Client: The target is the flavodoxin-like domain of NADPH oxidoreductase A from Dictyostelium discoideum.

Target sequence: ILILYGTEYGLSAEVAKKLEESINSKLEGFWARIIDMEEYEIIEFEKEQIVLIITSTYGDGVPPTTARPFFDYLEANRLNLSHIQFSVLALGDRSYPHYCAAGKTLDKQFEEMGAKRFRDRIEVDQEDWTCFDRYIDTVC

Starting antibody Fv, numbered sequentially along each chain: VH: QVQLVQSGAEVKKPGASVKVSCKASGYTSTRSSVNWVRQAPGQGLEWMGEIDMLVGDTYYDEKFQGRVTMTRDTSISTAYMELSRLRSDDTAVYYCARGDLRYPEGDIYWGQGTTVTVSS VL: DIQMTQSPSFLSASVGDRVTITCRASQSIEDYLAWYQQKPEKAPKRLIYKASNLDSGVPSRFSGSGSGTEFTLTISSLQPEDFATYYCQQYRSYPWTFGQGTKLEIK

Backbone model:
Amino acid sequence: ILILYGTEYGLSAEVAKKLEESINSKLEGFWARIIDMEEYEIIEFEKEQIVLIITSTYGDGVPPTTARPFFDYLEANRLNLSHIQFSVLALGDRSYPHYCAAGKTLDKQFEEMGAKRFRDRIEVDQEDWTCFDRYIDTVC
Amino acid sequence: QVQLVQSGAEVKKPGASVKVSCKASGYTSTRSSVNWVRQAPGQGLEWMGEIDMLVGDTYYDEKFQGRVTMTRDTSISTAYMELSRLRSDDTAVYYCARGDLRYPEGDIYWGQGTTVTVSS
Amino acid sequence: DIQMTQSPSFLSASVGDRVTITCRASQSIEDYLAWYQQKPEKAPKRLIYKASNLDSGVPSRFSGSGSGTEFTLTISSLQPEDFATYYCQQYRSYPWTFGQGTKLEIK
């Protein structure tokens, strides 16, 4: 299981770490690892089967600064992700325009590249974590 | 070179509907939005709404609530704005503007404008 | 809705003058403000985004400043091609709103 995160202020990285620890302690036969979107070039997508995406949205709808090259890479390259199952956890703030736009972008792009969503995107407004426990329970 | 070309001028009677198209040609980012702005003769700019070209989310000014519908066809890089139950005060030039949501510093492109005249 | 108020609504100036147009928001918009120039029968053109960042290809005589509720557009040395109508626009909160415009005329 690959946990892929993009963060401006560190929150997505913290969430990714908690998710990794929970998966590795609770799910037999699976192990999870974390990659920062800044380091996307090391990802061998042809070898991945389950991808968990955790990303925040910065400012007026832009991706995290360090994740911009990954978003550009996906825009410029058509990958075949039909072997991958995925889910997106989007962090945002409803008081700002284009709420969770970065997460919505990756959700749509992975689907368009053939990936199969195993859980609908979870959107977290201003760290309201009421949906997070259910997200962990449905990851299998 | 990116160009936005809007559909041609329209003359309508009160109570009718109009649908204006806005087609982009040239390089097109998939992470963009289109805003619709109108300008009545001799008046200022009035924002009508925005459509996210990738996911299809729409945002409307409540002044047009129930009368405006914005749609898109990503296969031909075209946004549409439909305004129903037209009134004479809907007479205006309607502009589309397209920008990249990933890069606020990126270029913003405007259509040439579509004149809609509503008269009895 | 956030109301945007420009002043002055009309301004007469000579080539070479320094011109300042102000824009006030009814509540804080942080720095989510753009300035547009519009010439007769043309689409608007963005000059400045995020209050102070000059768009590509815009002459350096244009500058923007301000944050929160008060913003200014300055033209340091007015040129003949600068006679136009200028609009501020906030994009902090939906619906986006424009100021009423400032018409800048020769003399």

Consultant: Every structure here, and every verdict on whether a mutation strengthens, weakens or maintains binding, is computed rather than measured.

Client: The first trial is heavy-chain S29W. Ser29, in CDR-H1, only grazes the target's Glu75.

Consultant: The calculation disfavors it. No reliable pose emerges, so the reason is uncertain, though tryptophan may be too bulky here.

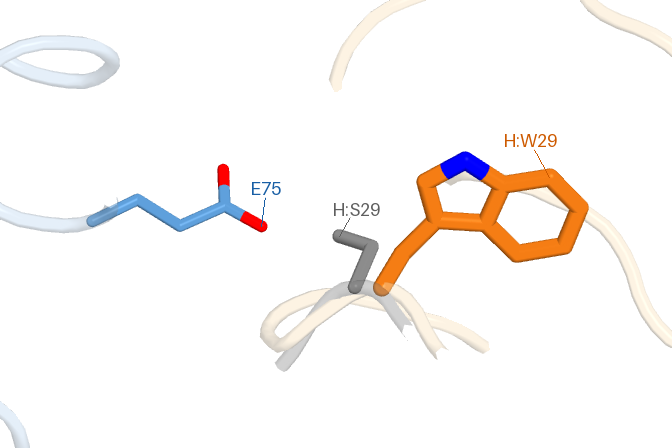
Heavy-chain S29W near target Glu75, with the old side chain gray, the new one orange and the target blue. Dashes in these pictures mark polar contacts in a single prediction; the text follows the consensus of the predictions, so the two can differ.

Client: What about heavy-chain Y103I? In CDR-H3, Tyr103 lies against target Arg68 and hydrogen-bonds to Asp72.

Consultant: That is a predicted loss, with no dependable placement of the antibody. Isoleucine has neither the flat ring nor the hydroxyl, which probably suit these charged helix residues.

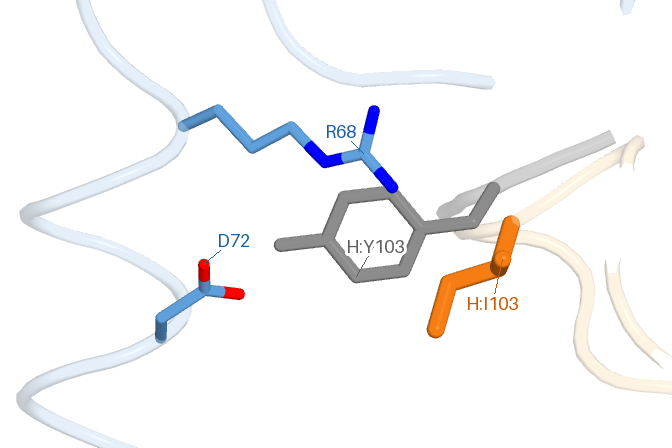
Heavy-chain Y103I with target Arg68 and Asp72.

Client: Heavy-chain S29K puts a positive charge where serine brushes target Glu75. How does it fare?

Consultant: It is expected to hurt, and the pose is too uncertain to show a salt bridge. With both lysine and tryptophan disfavored, the position may need a small residue.

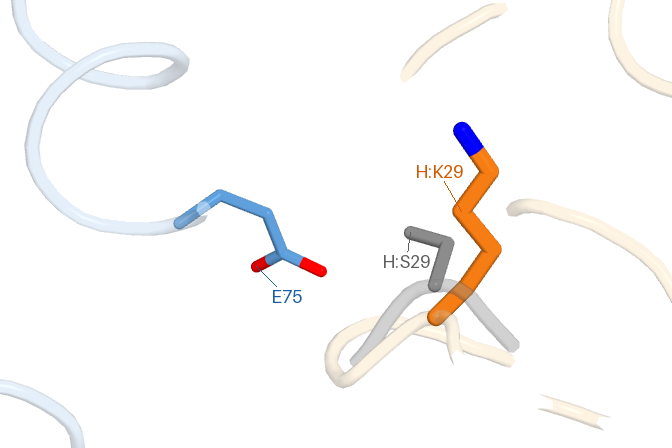
Heavy-chain S29K near target Glu75.

Client: And light-chain Y91N? Tyr91, in CDR-L3, has only faint contact with target Asp60 and Pro97.

Consultant: It is disfavored and yields no trustworthy pose. Such faint contacts hardly explain that; perhaps the ring supports the neighboring loops.

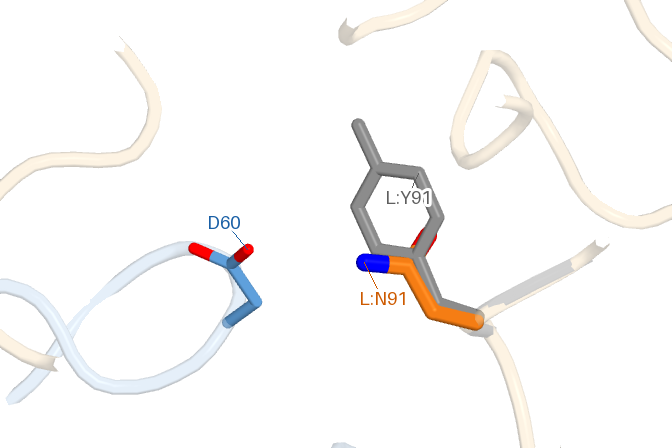
Light-chain Y91N beside target Asp60.

Client: Light-chain W96Y changes the CDR-L3 tryptophan resting on target Pro97. What follows?

Consultant: A predicted gain, making this the current lead. The tyrosine still rests on Pro97, and light-chain Arg92 adds a hydrogen bond to target Ser95. The smaller ring may let the loop settle while still offering the proline an aromatic face.

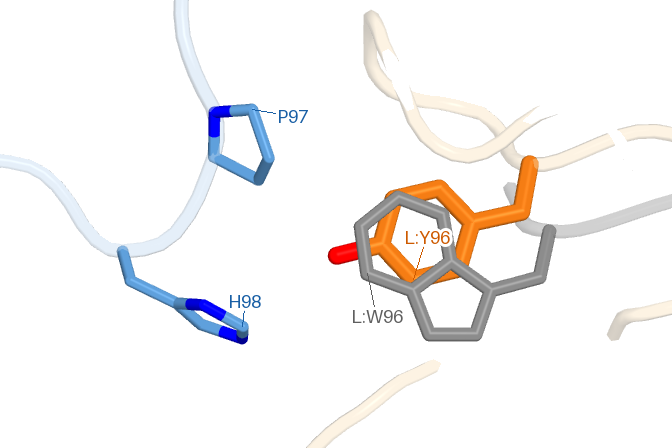
Light-chain W96Y with target Pro97 and His98.

Client: On that lead, what does heavy-chain D57Q do? Asp57, in CDR-H2, forms a salt bridge with target Lys104.

Consultant: The predicted loss is large, and the complex cannot be placed reliably. Neutral glutamine cannot replace the charge pairing, which is the likely cause.

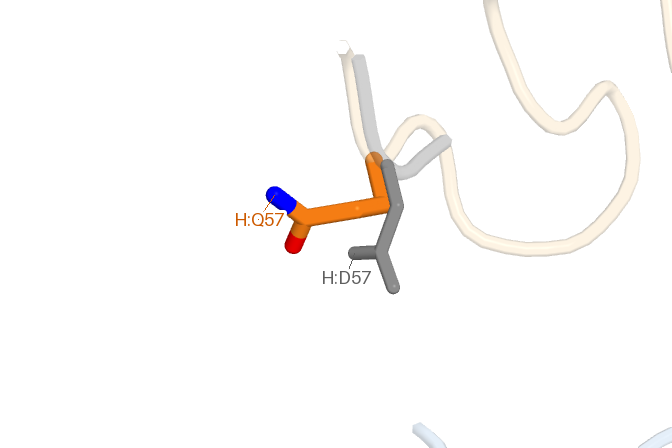
Heavy-chain D57Q, with the old binder laid onto the new pose and no target residue near enough to draw.

Client: Next is light-chain Y32N, in CDR-L1, where Tyr32 sits against the target's Asp60 and Tyr96.

Consultant: This is expected to hurt. Asparagine only skims Asp60 and loses the target's tyrosine. Heavy-chain contacts with target Phe71 appear, but apparently cannot make up for the missing ring.

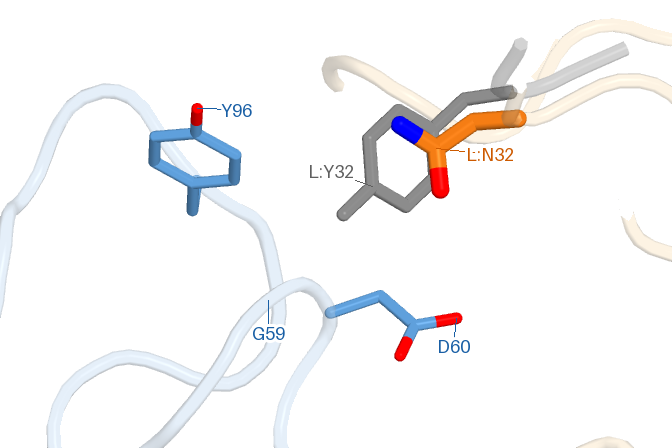
Light-chain Y32N with target Gly59, Asp60 and Tyr96.

Client: How about light-chain R92Q? This CDR-L3 arginine hydrogen-bonds to target Ser95, backbone included, and leans on target Tyr96.

Consultant: It is probably disfavored. Glutamine hardly reaches that loop, suggesting arginine's length matters. Elsewhere, the heavy chain picks up target Phe71 and Ala101, but its Tyr103 loses the hydrogen bond to target Asp72.

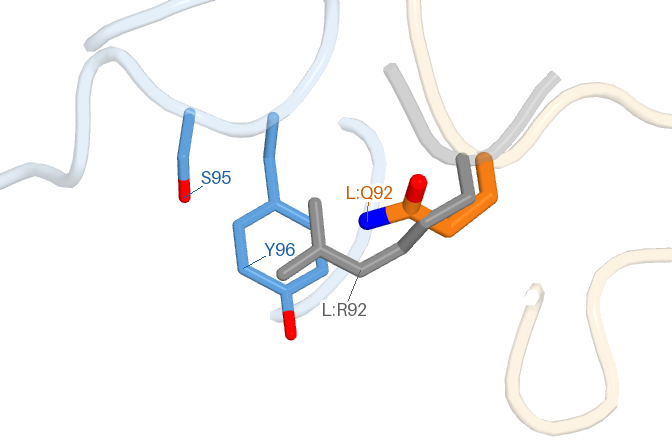
Light-chain R92Q with target Ser95 and Tyr96.

Client: Heavy-chain E105D shortens the CDR-H3 glutamate that forms a salt bridge with target Arg68. Does that matter?

Consultant: Predicted binding is about level, so the current lead stays. Aspartate makes no lasting target contact, which suggests the bridge contributes little.

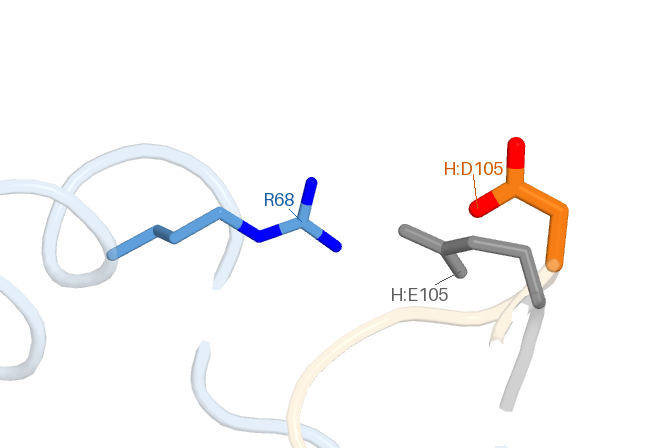
Heavy-chain E105D near target Arg68.

Client: And light-chain E30G? Glu30, in CDR-L1, lies against target Tyr96 and hydrogen-bonds to it.

Consultant: The calculation disfavors it. Both interactions vanish, as does a hydrogen bond from light-chain Arg92 to target Ser95. A looser hold on this target loop plausibly outweighs the new heavy-chain packing elsewhere.

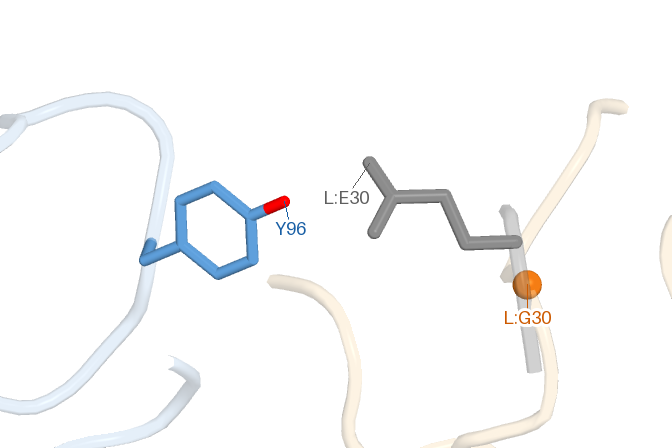
Light-chain E30G beside target Tyr96.

Client: Light-chain Y32F takes only the hydroxyl off the ring touching target Asp60 and Tyr96. What happens?

Consultant: The prediction is essentially unchanged, and the mutation is not kept. Phenylalanine covers both residues and target Gly59. Given the asparagine result, the ring seems to be what counts.

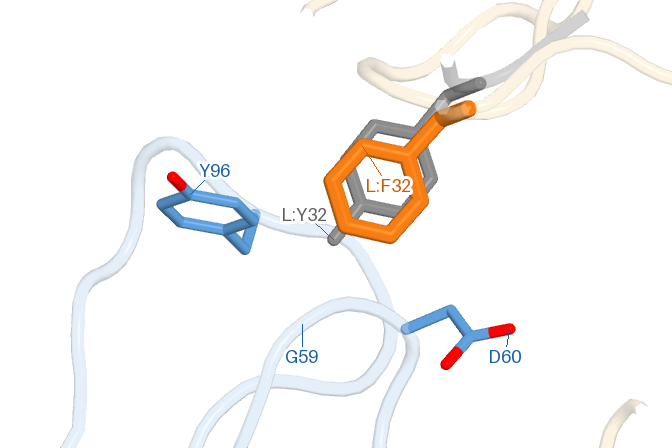
Light-chain Y32F with target Gly59, Asp60 and Tyr96.

Client: What of light-chain Y94N? Tyr94 is another CDR-L3 ring on target Pro97.

Consultant: It comes out as a predicted loss, without a credible pose. Lost packing against the proline is possible, but the contacts cannot establish a cause.

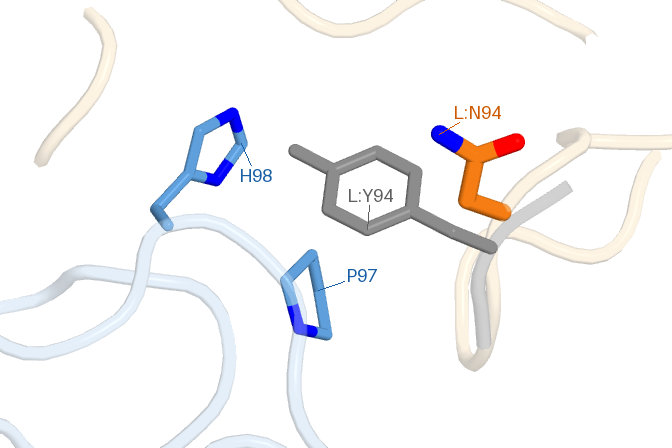
Light-chain Y94N with target Pro97 and His98.

Client: Heavy-chain R31I replaces a CDR-H1 arginine that touches and hydrogen-bonds to target Thr105. How does it do?

Consultant: It is favored and joins light-chain W96Y in the current lead. Isoleucine keeps the packing without the hydrogen bond, and heavy-chain Tyr103 now presses against target Asp72. A compact nonpolar group may suit threonine's methyl, and it removes a positive charge near target Lys104.

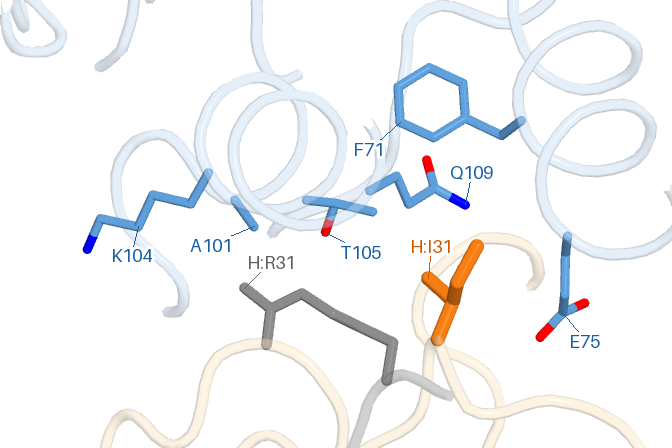
Heavy-chain R31I amid target Phe71, Glu75, Ala101, Lys104, Thr105 and Gln109.

Client: And heavy-chain D52Y? Asp52, in CDR-H2, has no persistent contact with the target.

Consultant: A slight predicted gain carries it into the current lead. Tyrosine hydrogen-bonds to target Thr105, presumably spanning a gap that aspartate cannot.

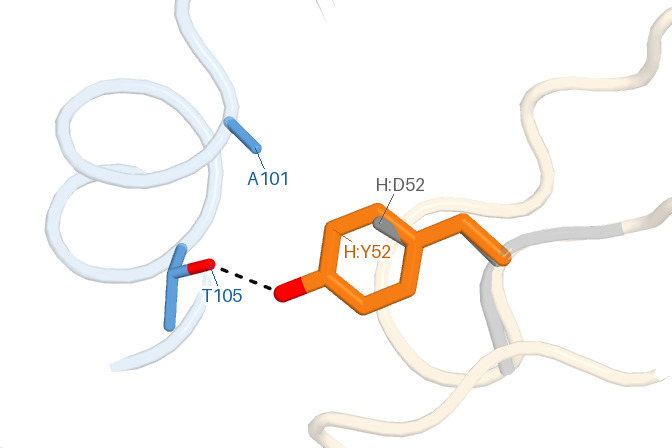
Heavy-chain D52Y with target Ala101 and Thr105.

Client: Now heavy-chain R102K, in CDR-H3. Arg102 touches target Pro63, makes a backbone hydrogen bond to Arg68, and forms salt bridges with Asp72 and Glu75.

Consultant: It is expected to hurt badly. Although the charge is preserved, no convincing pose remains, and the contacts leave the loss unexplained.

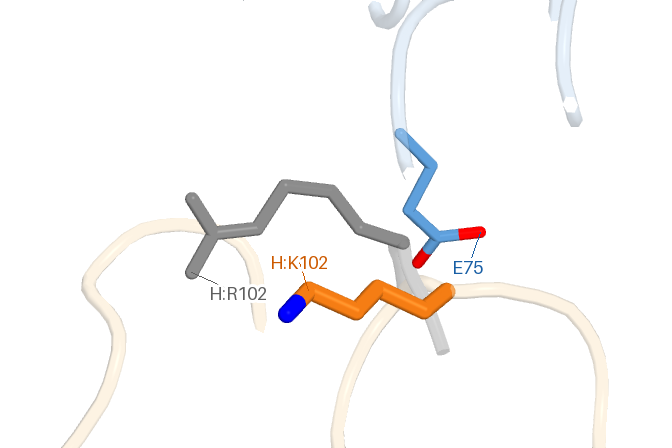
Heavy-chain R102K near target Glu75, with the old binder laid onto the new pose.

Client: What does light-chain Y94N do on the current lead? Here Tyr94 rests on target Pro97 and also hydrogen-bonds to His98.

Consultant: The calculation is indifferent this time, and tyrosine stays. Asparagine holds no stable target contact. The earlier loss may depend on the surrounding sequence, though the contacts do not show how.

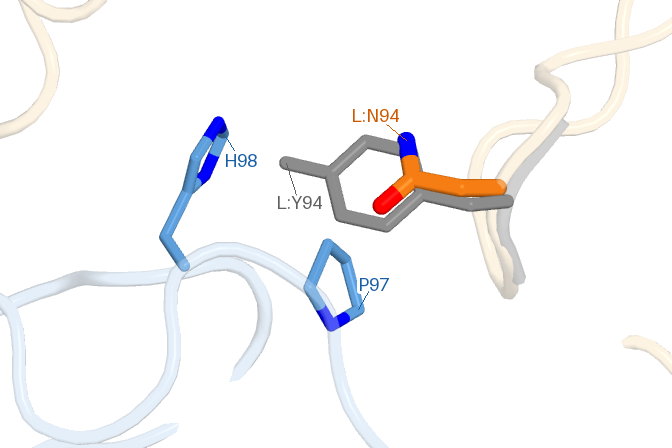
Light-chain Y94N beside target Pro97 and His98.

Client: Heavy-chain R102N puts a short, neutral residue in place of the arginine bridging target Asp72 and Glu75. What is the verdict?

Consultant: Little predicted change, so the lead stands. Asparagine retains only the contact with target Pro63. Heavy-chain Pro104 gains target Asp60, while hydrogen bonds elsewhere to target Glu75 and Ser95 drop out. The salt bridges thus look dispensable, and losing them cannot by itself explain the lysine result.

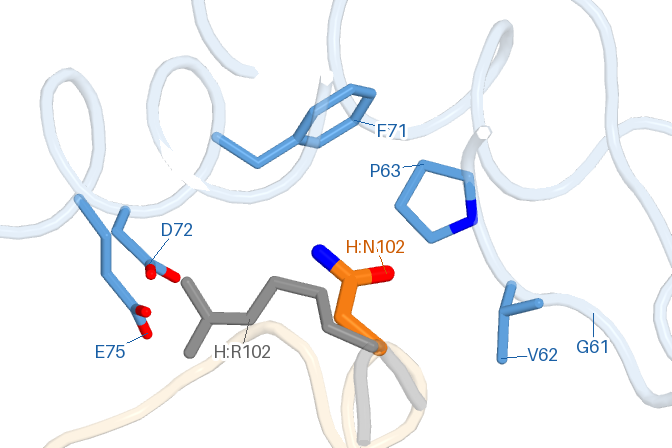
Heavy-chain R102N among target Gly61, Val62, Pro63, Phe71, Asp72 and Glu75.

Client: How about light-chain S93T? Ser93, in CDR-L3, just brushes target Ser95 and Pro97.

Consultant: It is neutral in the calculation and is not adopted. Threonine touches them just as lightly, so its extra methyl probably finds little to engage.

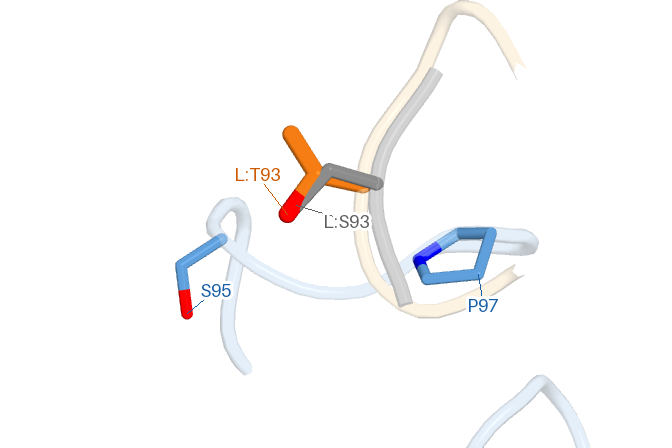
Light-chain S93T with target Ser95 and Pro97.

Client: And light-chain Y32F on this lead, where Tyr32 covers target Gly59, Asp60 and Tyr96?

Consultant: Predicted binding again holds about steady, leaving the lead as it is. Phenylalanine keeps the same partners, supporting the inference that the hydroxyl is optional.

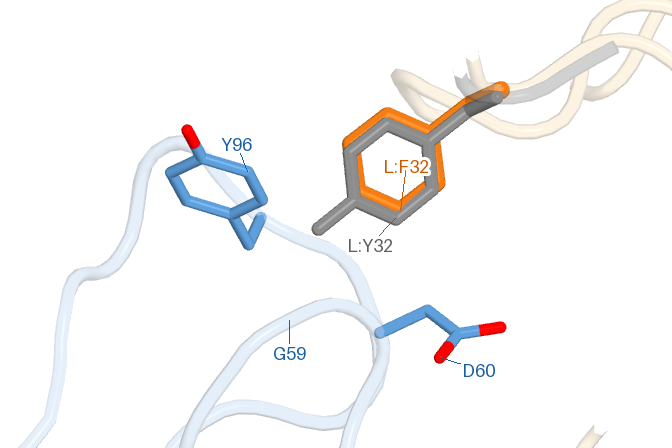
Light-chain Y32F against target Gly59, Asp60 and Tyr96.

Client: Which design is best overall?

Consultant: The one with light-chain W96Y and heavy-chain R31I+D52Y. It shows a large predicted gain over the start, with moderate confidence in the modelled interface.

Its sequence: VH: QVQLVQSGAEVKKPGASVKVSCKASGYTSTISSVNWVRQAPGQGLEWMGEIYMLVGDTYYDEKFQGRVTMTRDTSISTAYMELSRLRSDDTAVYYCARGDLRYPEGDIYWGQGTTVTVSS VL: DIQMTQSPSFLSASVGDRVTITCRASQSIEDYLAWYQQKPEKAPKRLIYKASNLDSGVPSRFSGSGSGTEFTLTISSLQPEDFATYYCQQYRSYPYTFGQGTKLEIK

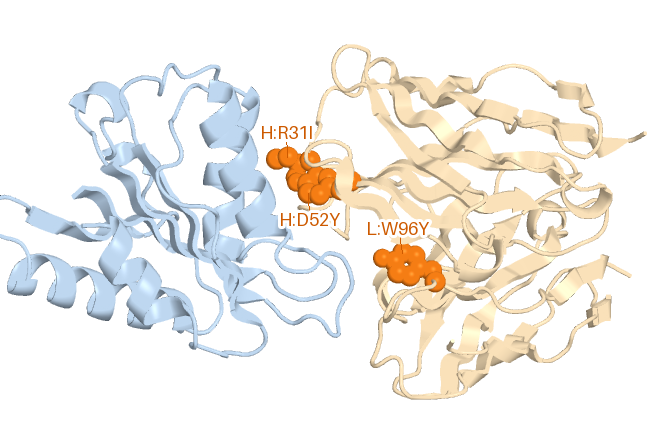
The whole final complex, with the target pale blue, the binder pale orange and side chains that differ from the start as orange spheres.

Client: So what does this target want from a binder?

Consultant: Around the target loop from Ser95 to His98, the predictions favor light-chain rings: tyrosine over tryptophan at 96, tyrosine or phenylalanine at 32, and Tyr91. They also favor long hydrogen-bonding side chains there, light-chain Glu30 and probably Arg92. Along the target helices, they favor heavy-chain Asp57 as an acid opposite Lys104, nonpolar Ile31 and, slightly, Tyr52 at target Thr105, and heavy-chain Tyr103 across target Arg68 and Asp72.

They disfavor large residues at heavy-chain 29, neutral glutamine at 57 and lysine at 102, although asparagine is tolerated there. Heavy-chain 105 and light-chain 93 accept conservative changes, while light-chain 94 gives up its ring without predicted cost only in the later lead. Salt bridges need judging individually: the one to target Lys104 appears important, whereas those to Arg68, Asp72 and Glu75 can go with little predicted effect.